The target is a cysteine-rich CPCC domain-containing protein from Ferrimonas balearica, and the sequence shown may be one domain of it.

Target: MSIDWFIRYCSQASREKPWARYRDRYLCPCCHMPTLTERARYEICLICFWEDDGQDSDDANEVRGGPNHDYSLSEARANFRRHQTMYRPSDHHHFKRERAARIQKMAVYFAFAEAMRRDDERLWAVALAATEAYYRQR

Starting binder: MLTKKELALVISLLDSKITKEEAKEDLKKIVKEENLNEDEARKFLYYAVAEALNEKDLIDFDVMEKGVEFISEIIEELK

The predicted pose of the binder on its target:
């Protein structure tokens, strides 16, 4: 009997954690705002632009080479903290595009952050409406 | 939609030309003069702070959290 099978099984079991959520949304694993309707379905986060391939804290250092190209989740998180986007500044085209939308994205961020802080259903509805308004203007 | 005066007010706070309390009082005055309800006031404040931070290029995570706190304080003081 291969011990390698047992080691793999234990590793996989420790990764099956409930996804973090707030109300009827899941938290984006990059910016931690409740922007996602599902997890691991390649939904793009409105705020940080991370495309959700199912990565989270337990595999955050992995570079998968899929829709997020050569970014790991760890790097995307650091970029969000510094620049309010997943992209590094040297990724000039993507970085400029995301910086151009920064005011609107920050306003949506403030709406979600306040709704979560106060845990208020009406503020939650306002935050969801702000995402709709953002998309209509693009 | 922000006026030039509204943007300049938050920028003056970021430049330390007015105090935090002076900025809050002036923003509350605008909300009252425009007869904004709470939802309209929140939207106005979200954009005012976002535009001011973006203009000064002072955005990082800690600054964004202070921005949320500033907005929340104003809304509470208007109640």
């Amino acid at each position: 009997m291969s011990i390698d099978w047992f080691i793999r099984y234990c590793s996989q079991a420790s990764r099956e954690k409930p996804w973090a959520r707030y109300r009827d949304r899941y938290l984006c694993p990059c910016c931690h705002m409740p922007t996602l309707t599902e997890r691991a379905r390649y939904e793009i986060c409105l705020i940080c632009f991370w495309e959700d391939d199912g990565q989270d804290s337990d595999d955050a250092n992995e570079v998968r080479g899929g829709p997020n190209h050569d970014y790991s989740l760890s790097e995307a998180r650091a970029n969000f903290r510094r620049h309010q986007t997943m992209y590094r500044p040297s990724d000039h085209h993507h970085f400029k595009r995301e910086r151009a939308a920064r005011i609107q994205k920050m306003a949506v961020y403030f709406a979600f952050a306040e709704a979560m802080r106060r845990d208020d259903e009406r503020l939650w509805a306002v935050a969801l409406a702000a995402t709709e308004a953002y998309y209509r203007q693009r | 939609m922000l006026t030039k005066k509204e943007l300049a007010l938050v920028i003056s706070l970021l430049d330390s030309k007015i105090t935090k309390e002076e900025a809050k009082e002036d923003l509350k005055k605008i909300v009252k003069e425009e007869n904004l309800n709470e939802d309209e006031a929140r939207k106005f404040l979200y954009y005012a702070v976002a535009e001011a931070l973006n203009e000064k290029d002072l955005i990082d995570f800690d600054v964004m959290e202070k921005g949320v706190e500033f907005i929340s304080e104003i809304i509470e003081e208007l109640k």

Every structure, contact and outcome described here is a computer prediction, judged at the interface between the two chains, and none of it has been measured.

Trial 1 is Y46M + E51I + E69W, two replacements on the binder's helix 3 and one on helix 4. Together they are predicted to be severely damaging. In the baseline, Tyr46 lies against the target's Ala107, Phe110, Ala111 and Glu114 and hydrogen-bonds to Glu114. Glu51 rests against Ile103, while Glu69 only grazes Arg117. The changed binder has no reliably predicted placement on the target, so its new contacts cannot be read. Methionine is greasy and flexible but cannot make tyrosine's hydrogen bond, which may contribute. With three changes at once, the blame cannot be assigned. The baseline stays as it was.

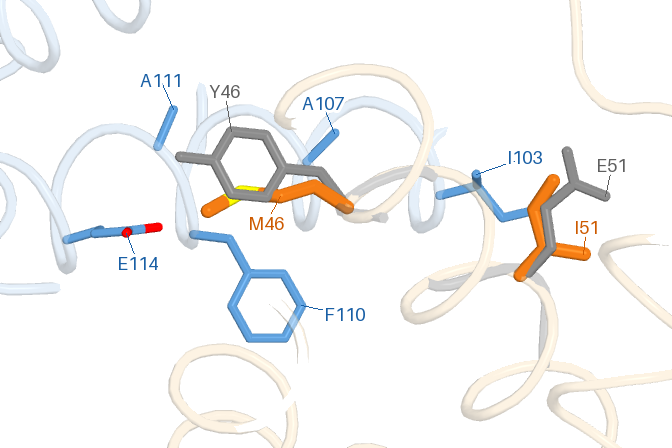
Y46M and E51I, with target residues Ile103, Ala107, Phe110, Ala111 and Glu114; the old side chains are gray, the new ones orange and the target's residues blue. Throughout, dashed lines are the polar contacts of just the one model drawn; the description keeps to bonds found in a majority of the models.

Trial 2 is D60E, a single replacement in the loop just before helix 4. Computed binding goes up by a large margin. Asp60 sits at the edge of the interface, lightly touching the target's Arg81 and Gln84. Glu60 keeps the negative charge on a longer side chain and also reaches the neighborhood of Arg82. Next door, the binder's Ile59 now lies against His83 instead of Gln84. A longer acid probably suits this arginine-rich edge, although such light contacts do not fully explain so large a gain. D60E is carried forward into the new baseline.

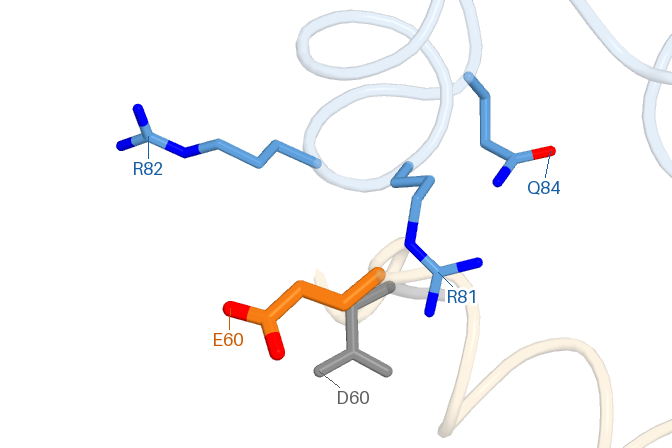
D60E, with target residues Arg81, Arg82 and Gln84.

Trial 3 is Y46R + N54K, both on helix 3. The pair scores far below the baseline. Tyr46 has the contacts described before, against Ala107, Phe110, Ala111 and Glu114. Asn54 hydrogen-bonds to the target's Arg102 through both its side chain and its backbone, and it also rests against Ile103. The model offers no trustworthy placement for the variant, so what replaces these contacts is unknown. Lysine at 54 would bring a positive charge up to Arg102, a likely source of repulsion, but the trial does not separate that from the loss of Tyr46. Neither replacement is kept.

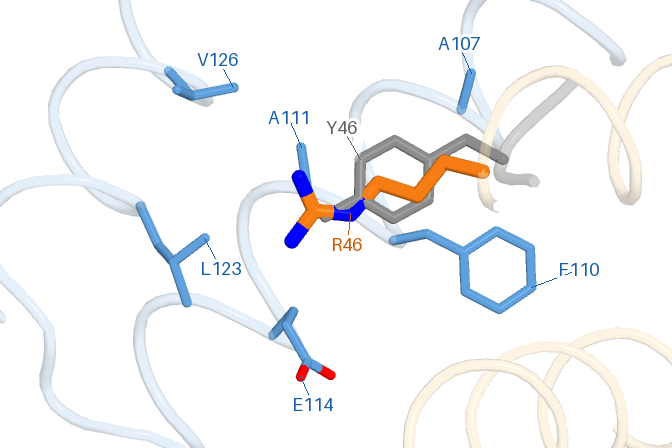
Y46R, with target residues Ala107, Phe110, Ala111, Glu114, Leu123 and Val126.

Trial 4 is D57Y + I59W + S72E, the first two in the loop before helix 4 and the third on that helix. The combination is predicted to be strongly damaging. Asp57 forms salt bridges with the target's Arg99 and Arg102. Ile59 sits against His83, Arg102 and Met106, while its backbone hydrogen-bonds to Gln84. Ser72 hydrogen-bonds to Glu114. Once again the prediction settles on no dependable arrangement. Tyrosine has no negative charge with which to hold the two arginines, so D57Y plausibly costs something, but its share is not isolated. The baseline is unchanged.

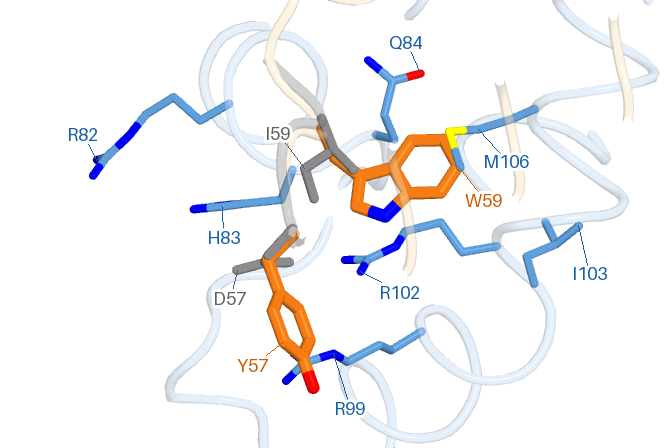
D57Y and I59W, laid onto the earlier design's pose, with target residues Arg82, His83, Gln84, Arg99, Arg102, Ile103 and Met106.

Trial 5 is S72D, alone on helix 4. It is far inferior by the score. Ser72's hydrogen bond to the target's Glu114 disappears, and Asp72 finds no lasting partner. The whole binder shifts. Glu38 loses its salt bridge with Arg122, and Arg42 loses its own with Glu114, though it also moves away from the positively charged Arg122. Tyr46's side chain now hydrogen-bonds to the backbone of Ile103 and Ala107, and Phe61 gains contact with Phe80. The likely problem is charge: an aspartate here faces the equally negative Glu114. Ser72 stays in the baseline.

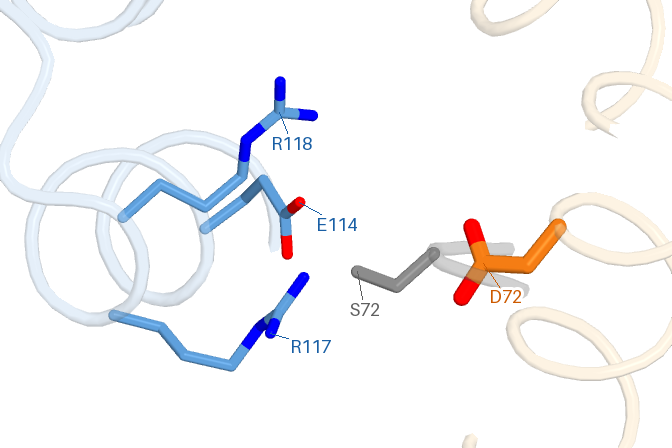
S72D, with target residues Glu114, Arg117 and Arg118.

Trial 6 is Y47L + E60R + M64L, spread over helix 3, the loop and helix 4. Computed binding goes down sharply. Tyr47 lies against the target's Ile103 and Ala107, and Met64 against Gln84, Met106, Tyr109 and Phe110. Glu60 is the residue gained in trial 2, close to Arg81, Arg82 and Gln84. No believable docked structure emerges, so the new contacts are unknown. E60R reverses the charge beside two arginines, which probably hurts, while the two leucines are milder changes whose effects stay hidden in the mixture. None of the three is carried forward.

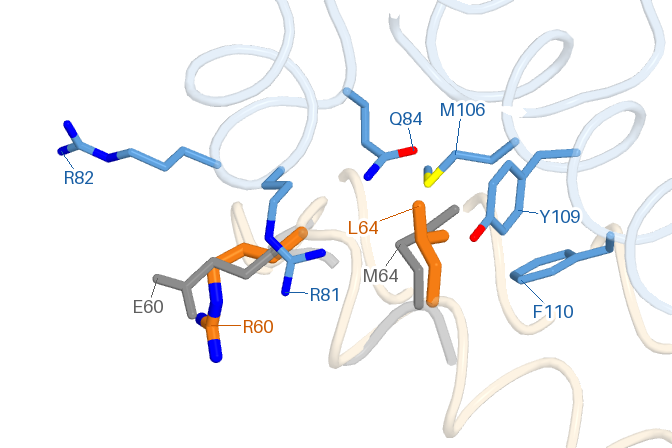
E60R and M64L, laid onto the earlier design's pose, with target residues Arg81, Arg82, Gln84, Met106, Tyr109 and Phe110.

Trial 7 is Y46R + I59S, on helix 3 and in the loop. The pair scores well below the baseline, and this time the placement can be read. Arg46 forms a salt bridge with the target's Glu114 and still lies against Phe110 and Ala111, but it gives up Ala107. Ser59 loses His83, Arg102, Met106 and the backbone hydrogen bond to Gln84, and merely brushes Arg81. Elsewhere, Leu53 gains Phe110, while Glu38 loses Arg122, Met64 loses Gln84 and Glu65 loses a hydrogen bond to Tyr109. Serine is probably too small and polar to replace isoleucine's greasy contacts, though the two effects cannot be divided. The baseline stands.

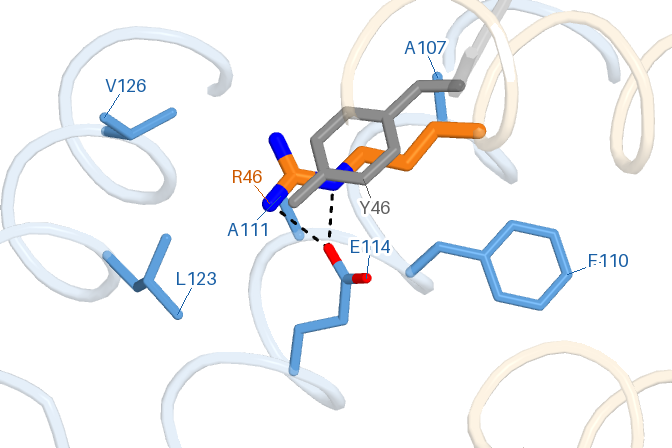
Y46R, with target residues Ala107, Phe110, Ala111, Glu114, Leu123 and Val126.

Trial 8 is Y46F + M64I, on helices 3 and 4. These replacements are predicted to be heavily damaging together. Phe46 keeps the aromatic ring that could lie against Ala107, Phe110 and Ala111, but it has no hydroxyl and so cannot make the hydrogen bond to the target's Glu114. Ile64 is still hydrophobic, but it differs in shape from the methionine that covers Gln84, Met106, Tyr109 and Phe110. The variant has no firmly predicted position, so the contacts cannot say which change matters more. Tyr46 and Met64 both remain.

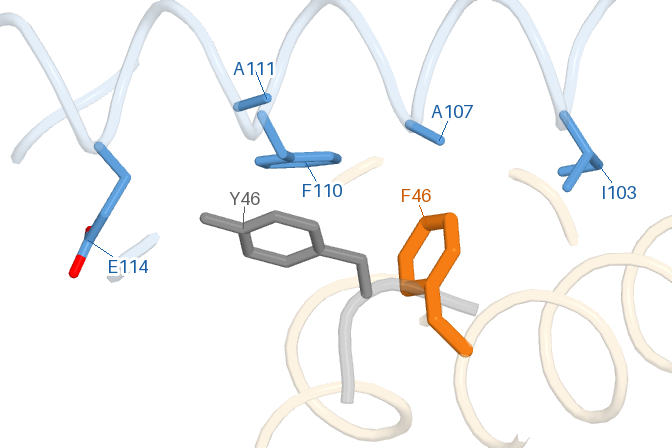
Y46F, with target residues Ile103, Ala107, Phe110, Ala111 and Glu114.

Trial 9 is V68H, by itself on helix 4. It drops far below the baseline by the score. Val68 rests against the target's Phe110, Ala113 and Arg117. His68 turns to Glu114 instead, touching it and hydrogen-bonding to it, and the binder shifts. Arg42 loses its salt bridge with Glu114 and its contact with Leu123, and also leaves the vicinity of Arg122. Tyr46 moves to Met106 and hydrogen-bonds to the backbone of Ile103 and Ala107. A small hydrophobic side chain likely suits Phe110 and Ala113 better than a polar ring, even one that finds a new hydrogen bond. Val68 is retained.

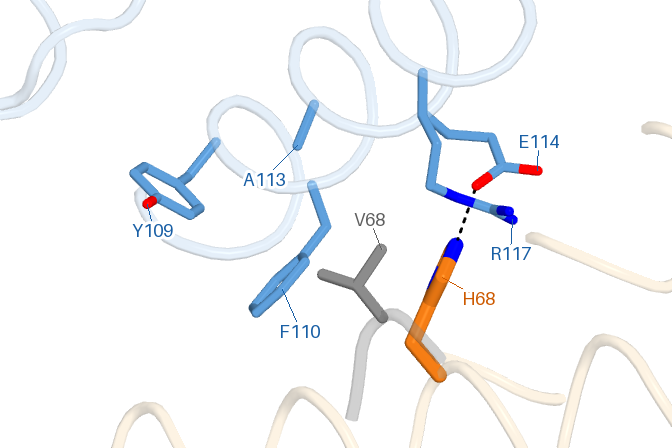
V68H, with target residues Tyr109, Phe110, Ala113, Glu114 and Arg117.

Trial 10 is E38P + D62S + K79Y, on helix 3, on helix 4 and at the binder's very end. The set is predicted to be greatly damaging. Glu38 makes a salt bridge with the target's Arg122, and Asp62 lightly touches Arg81. Lys79 sits near Arg118, where two positive charges face each other. The variant's placement is too uncertain to show what follows. Proline cannot supply the negative charge that Glu38 offers Arg122, which may matter. Removing Lys79's charge might have been expected to help, but nothing here tests that alone. The baseline does not change.

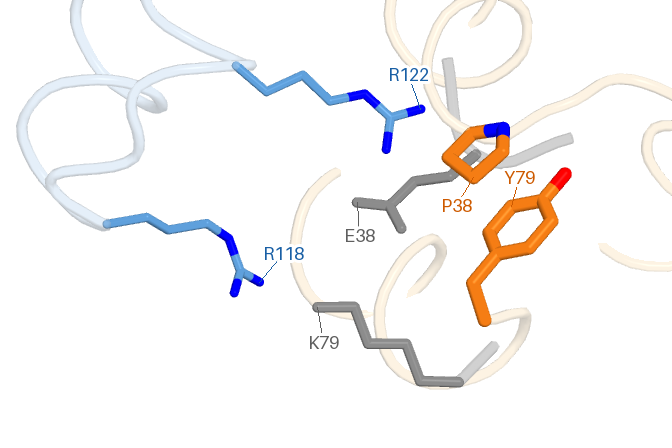
E38P and K79Y, with target residues Arg118 and Arg122.

Trial 11 is E38R + A50V, both on helix 3. Computed binding falls a long way. Glu38 again starts from its salt bridge with the target's Arg122, and Ala50 fits against Ile103 and Met106. No secure structure of the complex is predicted, so neither new side chain can be followed. Arginine at 38 would set positive against positive at Arg122, a probable penalty. Valine is bulkier than alanine, but whether that matters here is left open. Both original residues stay.

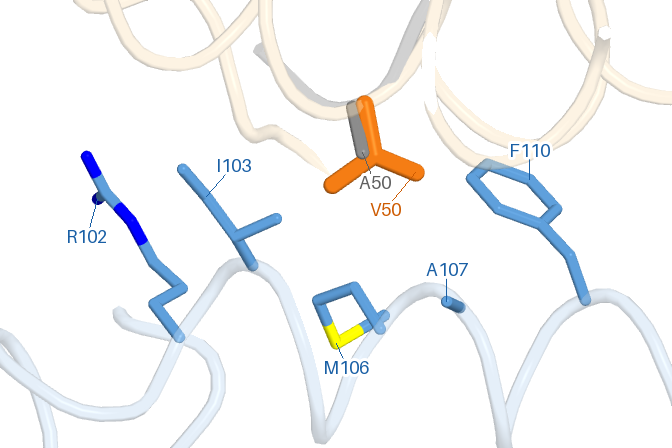
A50V, with target residues Arg102, Ile103, Met106, Ala107 and Phe110.

Trial 12 is M64Q, a lone replacement on helix 4. It proves far inferior by the score. Met64 lies against the target's Gln84, Met106, Tyr109 and Phe110, a largely hydrophobic surface. With Gln64 the model no longer commits to a placement. Glutamine is similar in length but carries a polar amide, which is probably a poor match for this greasy patch. Because nothing else changes, the predicted loss belongs to this replacement. Met64 is kept.

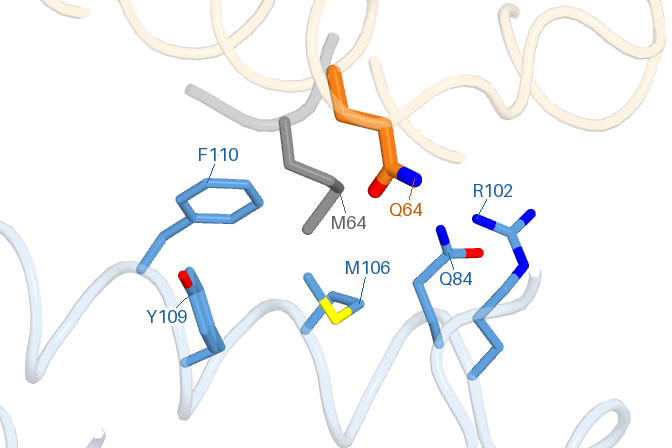
M64Q, with target residues Gln84, Arg102, Met106, Tyr109 and Phe110.

Trial 13 is N54D + F61I, on helix 3 and at the start of helix 4. The pair is predicted to be advantageous, by a clear margin. Asp54 replaces asparagine's hydrogen bonds to the target's Arg102 with a salt bridge and still rests against Ile103. Ile61 keeps both its backbone hydrogen bond to the backbone of Arg81 and its contact with that residue's side chain, and adds Phe80 and Tyr109. A negative charge facing Arg102 is a sensible match, but the gain belongs to the pair, since neither change is tried alone. Both join D60E in the new baseline.

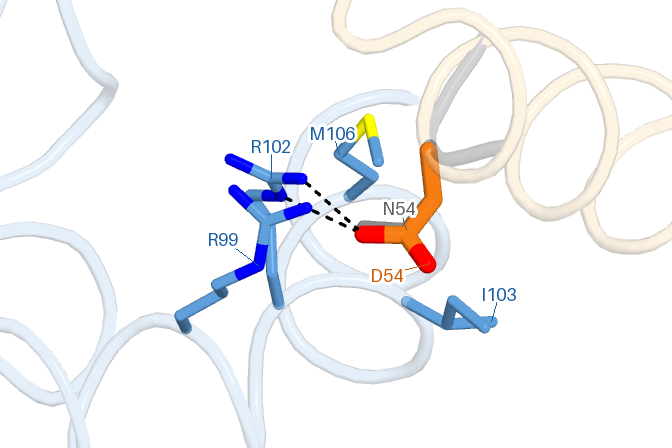
N54D, with target residues Arg99, Arg102, Ile103 and Met106.

Trial 14 is T3V + R42H + I59V, in an early loop, on helix 3 and in the loop before helix 4. Together they score clearly above the baseline. Residue 3 has no steady target contact before or after. His42 gives up arginine's salt bridge with Glu114 but keeps Leu123, and it no longer crowds the positive Arg118 and Arg122. Val59 holds His83, Gln84, Arg102 and the backbone hydrogen bond to Gln84, and adds Met106. Elsewhere, Ala50 reaches Phe110 and Ser72 hydrogen-bonds to Arg118 through side chain and backbone, while Tyr46 loses its hydrogen bond to Glu114, Leu53 loses Met106 and Ile61 loses Phe80. Easing the charge clash at 42 may help, but the credit is shared. All three are carried forward.

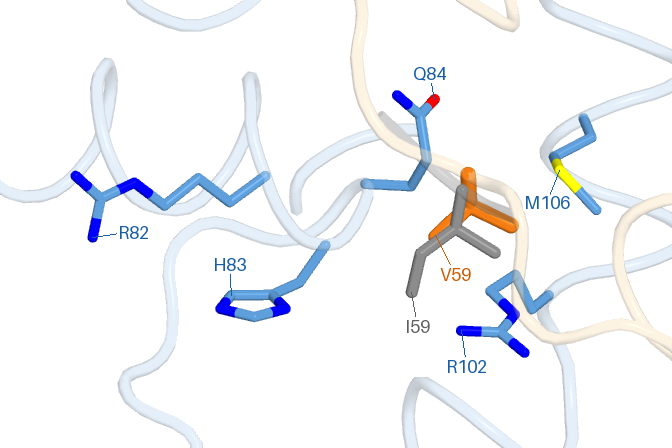
I59V, with target residues Arg82, His83, Gln84, Arg102 and Met106.

Trial 15 is H42K, alone on helix 3. It is inferior by the score, plainly rather than drastically. His42 lies against the target's Leu123, whereas Lys42 loses that contact and ends up near Arg122. The binder shifts, and Tyr46 trades Phe110, Ala111 and Glu114 for Ile103 and Met106, with a hydrogen bond to the backbone of Ile103. Repulsion between lysine and Arg122 is a likely cause. His42 stays.

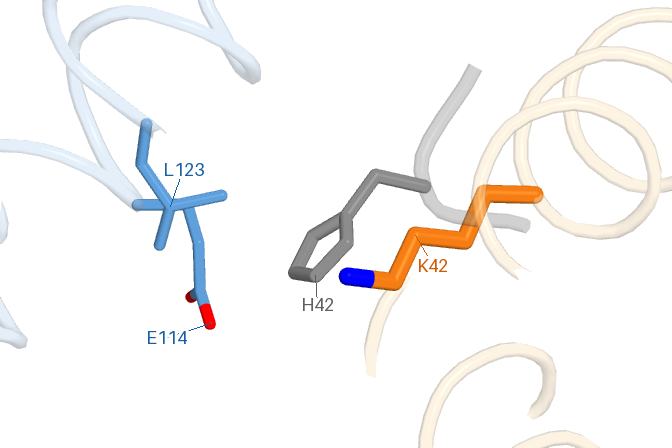
H42K, with target residues Glu114 and Leu123.

Trial 16 is L14I + V59E + I61F, on helix 1, in the loop and on helix 4. The trio is predicted to be profoundly damaging. Leu14 has no steady target contact. Val59 touches His83, Gln84, Arg102 and Met106, and Ile61 holds Arg81. The prediction gives no clear placement for the result. Glutamate at 59 puts a charge where a hydrophobic side chain meets Met106, a plausible fault. Phe61 was already present in earlier baselines, so it is not obviously harmful by itself. The baseline is untouched.

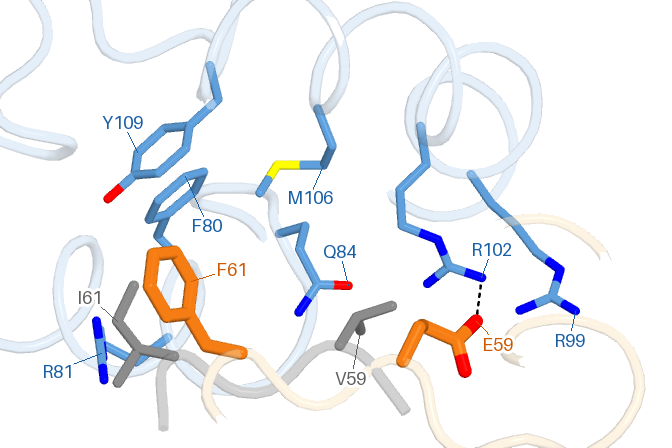
V59E and I61F, with target residues Phe80, Arg81, Gln84, Arg99, Arg102, Met106 and Tyr109.

Trial 17 is E60R, now tested without companions. Computed binding goes down steeply. Glu60 lies near the target's Arg81 and Arg82; Arg60 lies near Arg82 and Gln84. The binder shifts: His42 loses Leu123, and Tyr46 leaves Phe110 and Ala111 to hydrogen-bond to the backbone of Ile103 and Ala107, while Ile61 gains Phe80. A positive side chain beside these arginines is probably repelled. Glu60 remains.

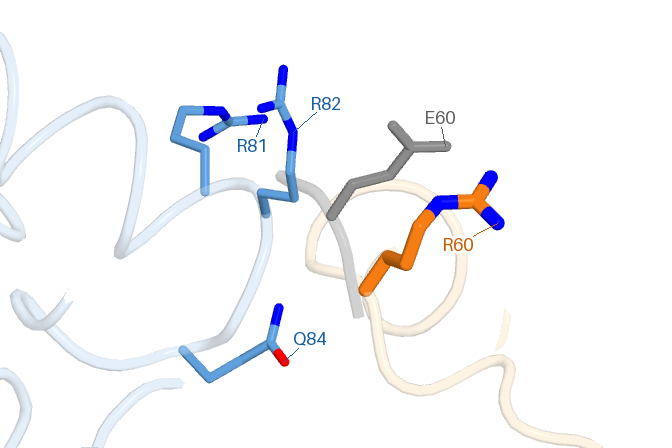
E60R, with target residues Arg81, Arg82 and Gln84.

The best design overall is therefore the one reached in trial 14. It carries T3V, R42H, N54D, I59V, D60E and F61I, and it is predicted to be far superior to the starting binder.

Final binder: MLVKKELALVISLLDSKITKEEAKEDLKKIVKEENLNEDEAHKFLYYAVAEALDEKDLVEIDVMEKGVEFISEIIEELK

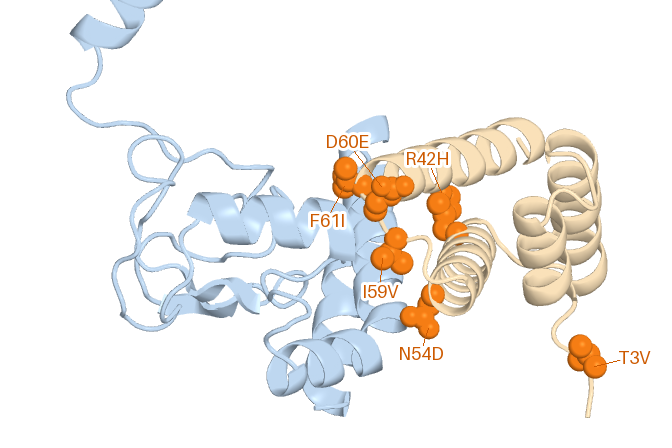
The whole final complex, with the target pale blue, the binder pale orange and the side chains that differ from the start shown as orange spheres.

Taken together, the predictions favor a binder that pairs a hydrophobic center with a negatively charged rim. At the center, the target's Ile103, Met106, Ala107, Tyr109 and Phe110 want greasy or aromatic partners. Met64 and Val68 have the firmest support, because a polar replacement at either one is strongly damaging by itself. Tyr46 also looks important: every trial that replaces it fails, though always in company, and it is displaced in every trial where the binder shifts. Position 59 favors isoleucine or valine; tryptophan, serine and glutamate all appear in failed combinations.

Around the rim, the target's arginines call for acids. Glu60 is the clearest case, better than aspartate and far better than arginine when tested alone. Asp54 and Asp57 face Arg102, and Glu38 faces Arg122; these fit the same logic, but only combined trials touch them. The target's Glu114 asks for the opposite care, so position 72 favors a small, neutral serine, and aspartate there is harmful alone. At position 42, histidine is preferred to lysine, which sits too near Arg122. What to avoid, then, is positive charge beside the arginines, negative charge beside Glu114, and polar side chains over the hydrophobic center.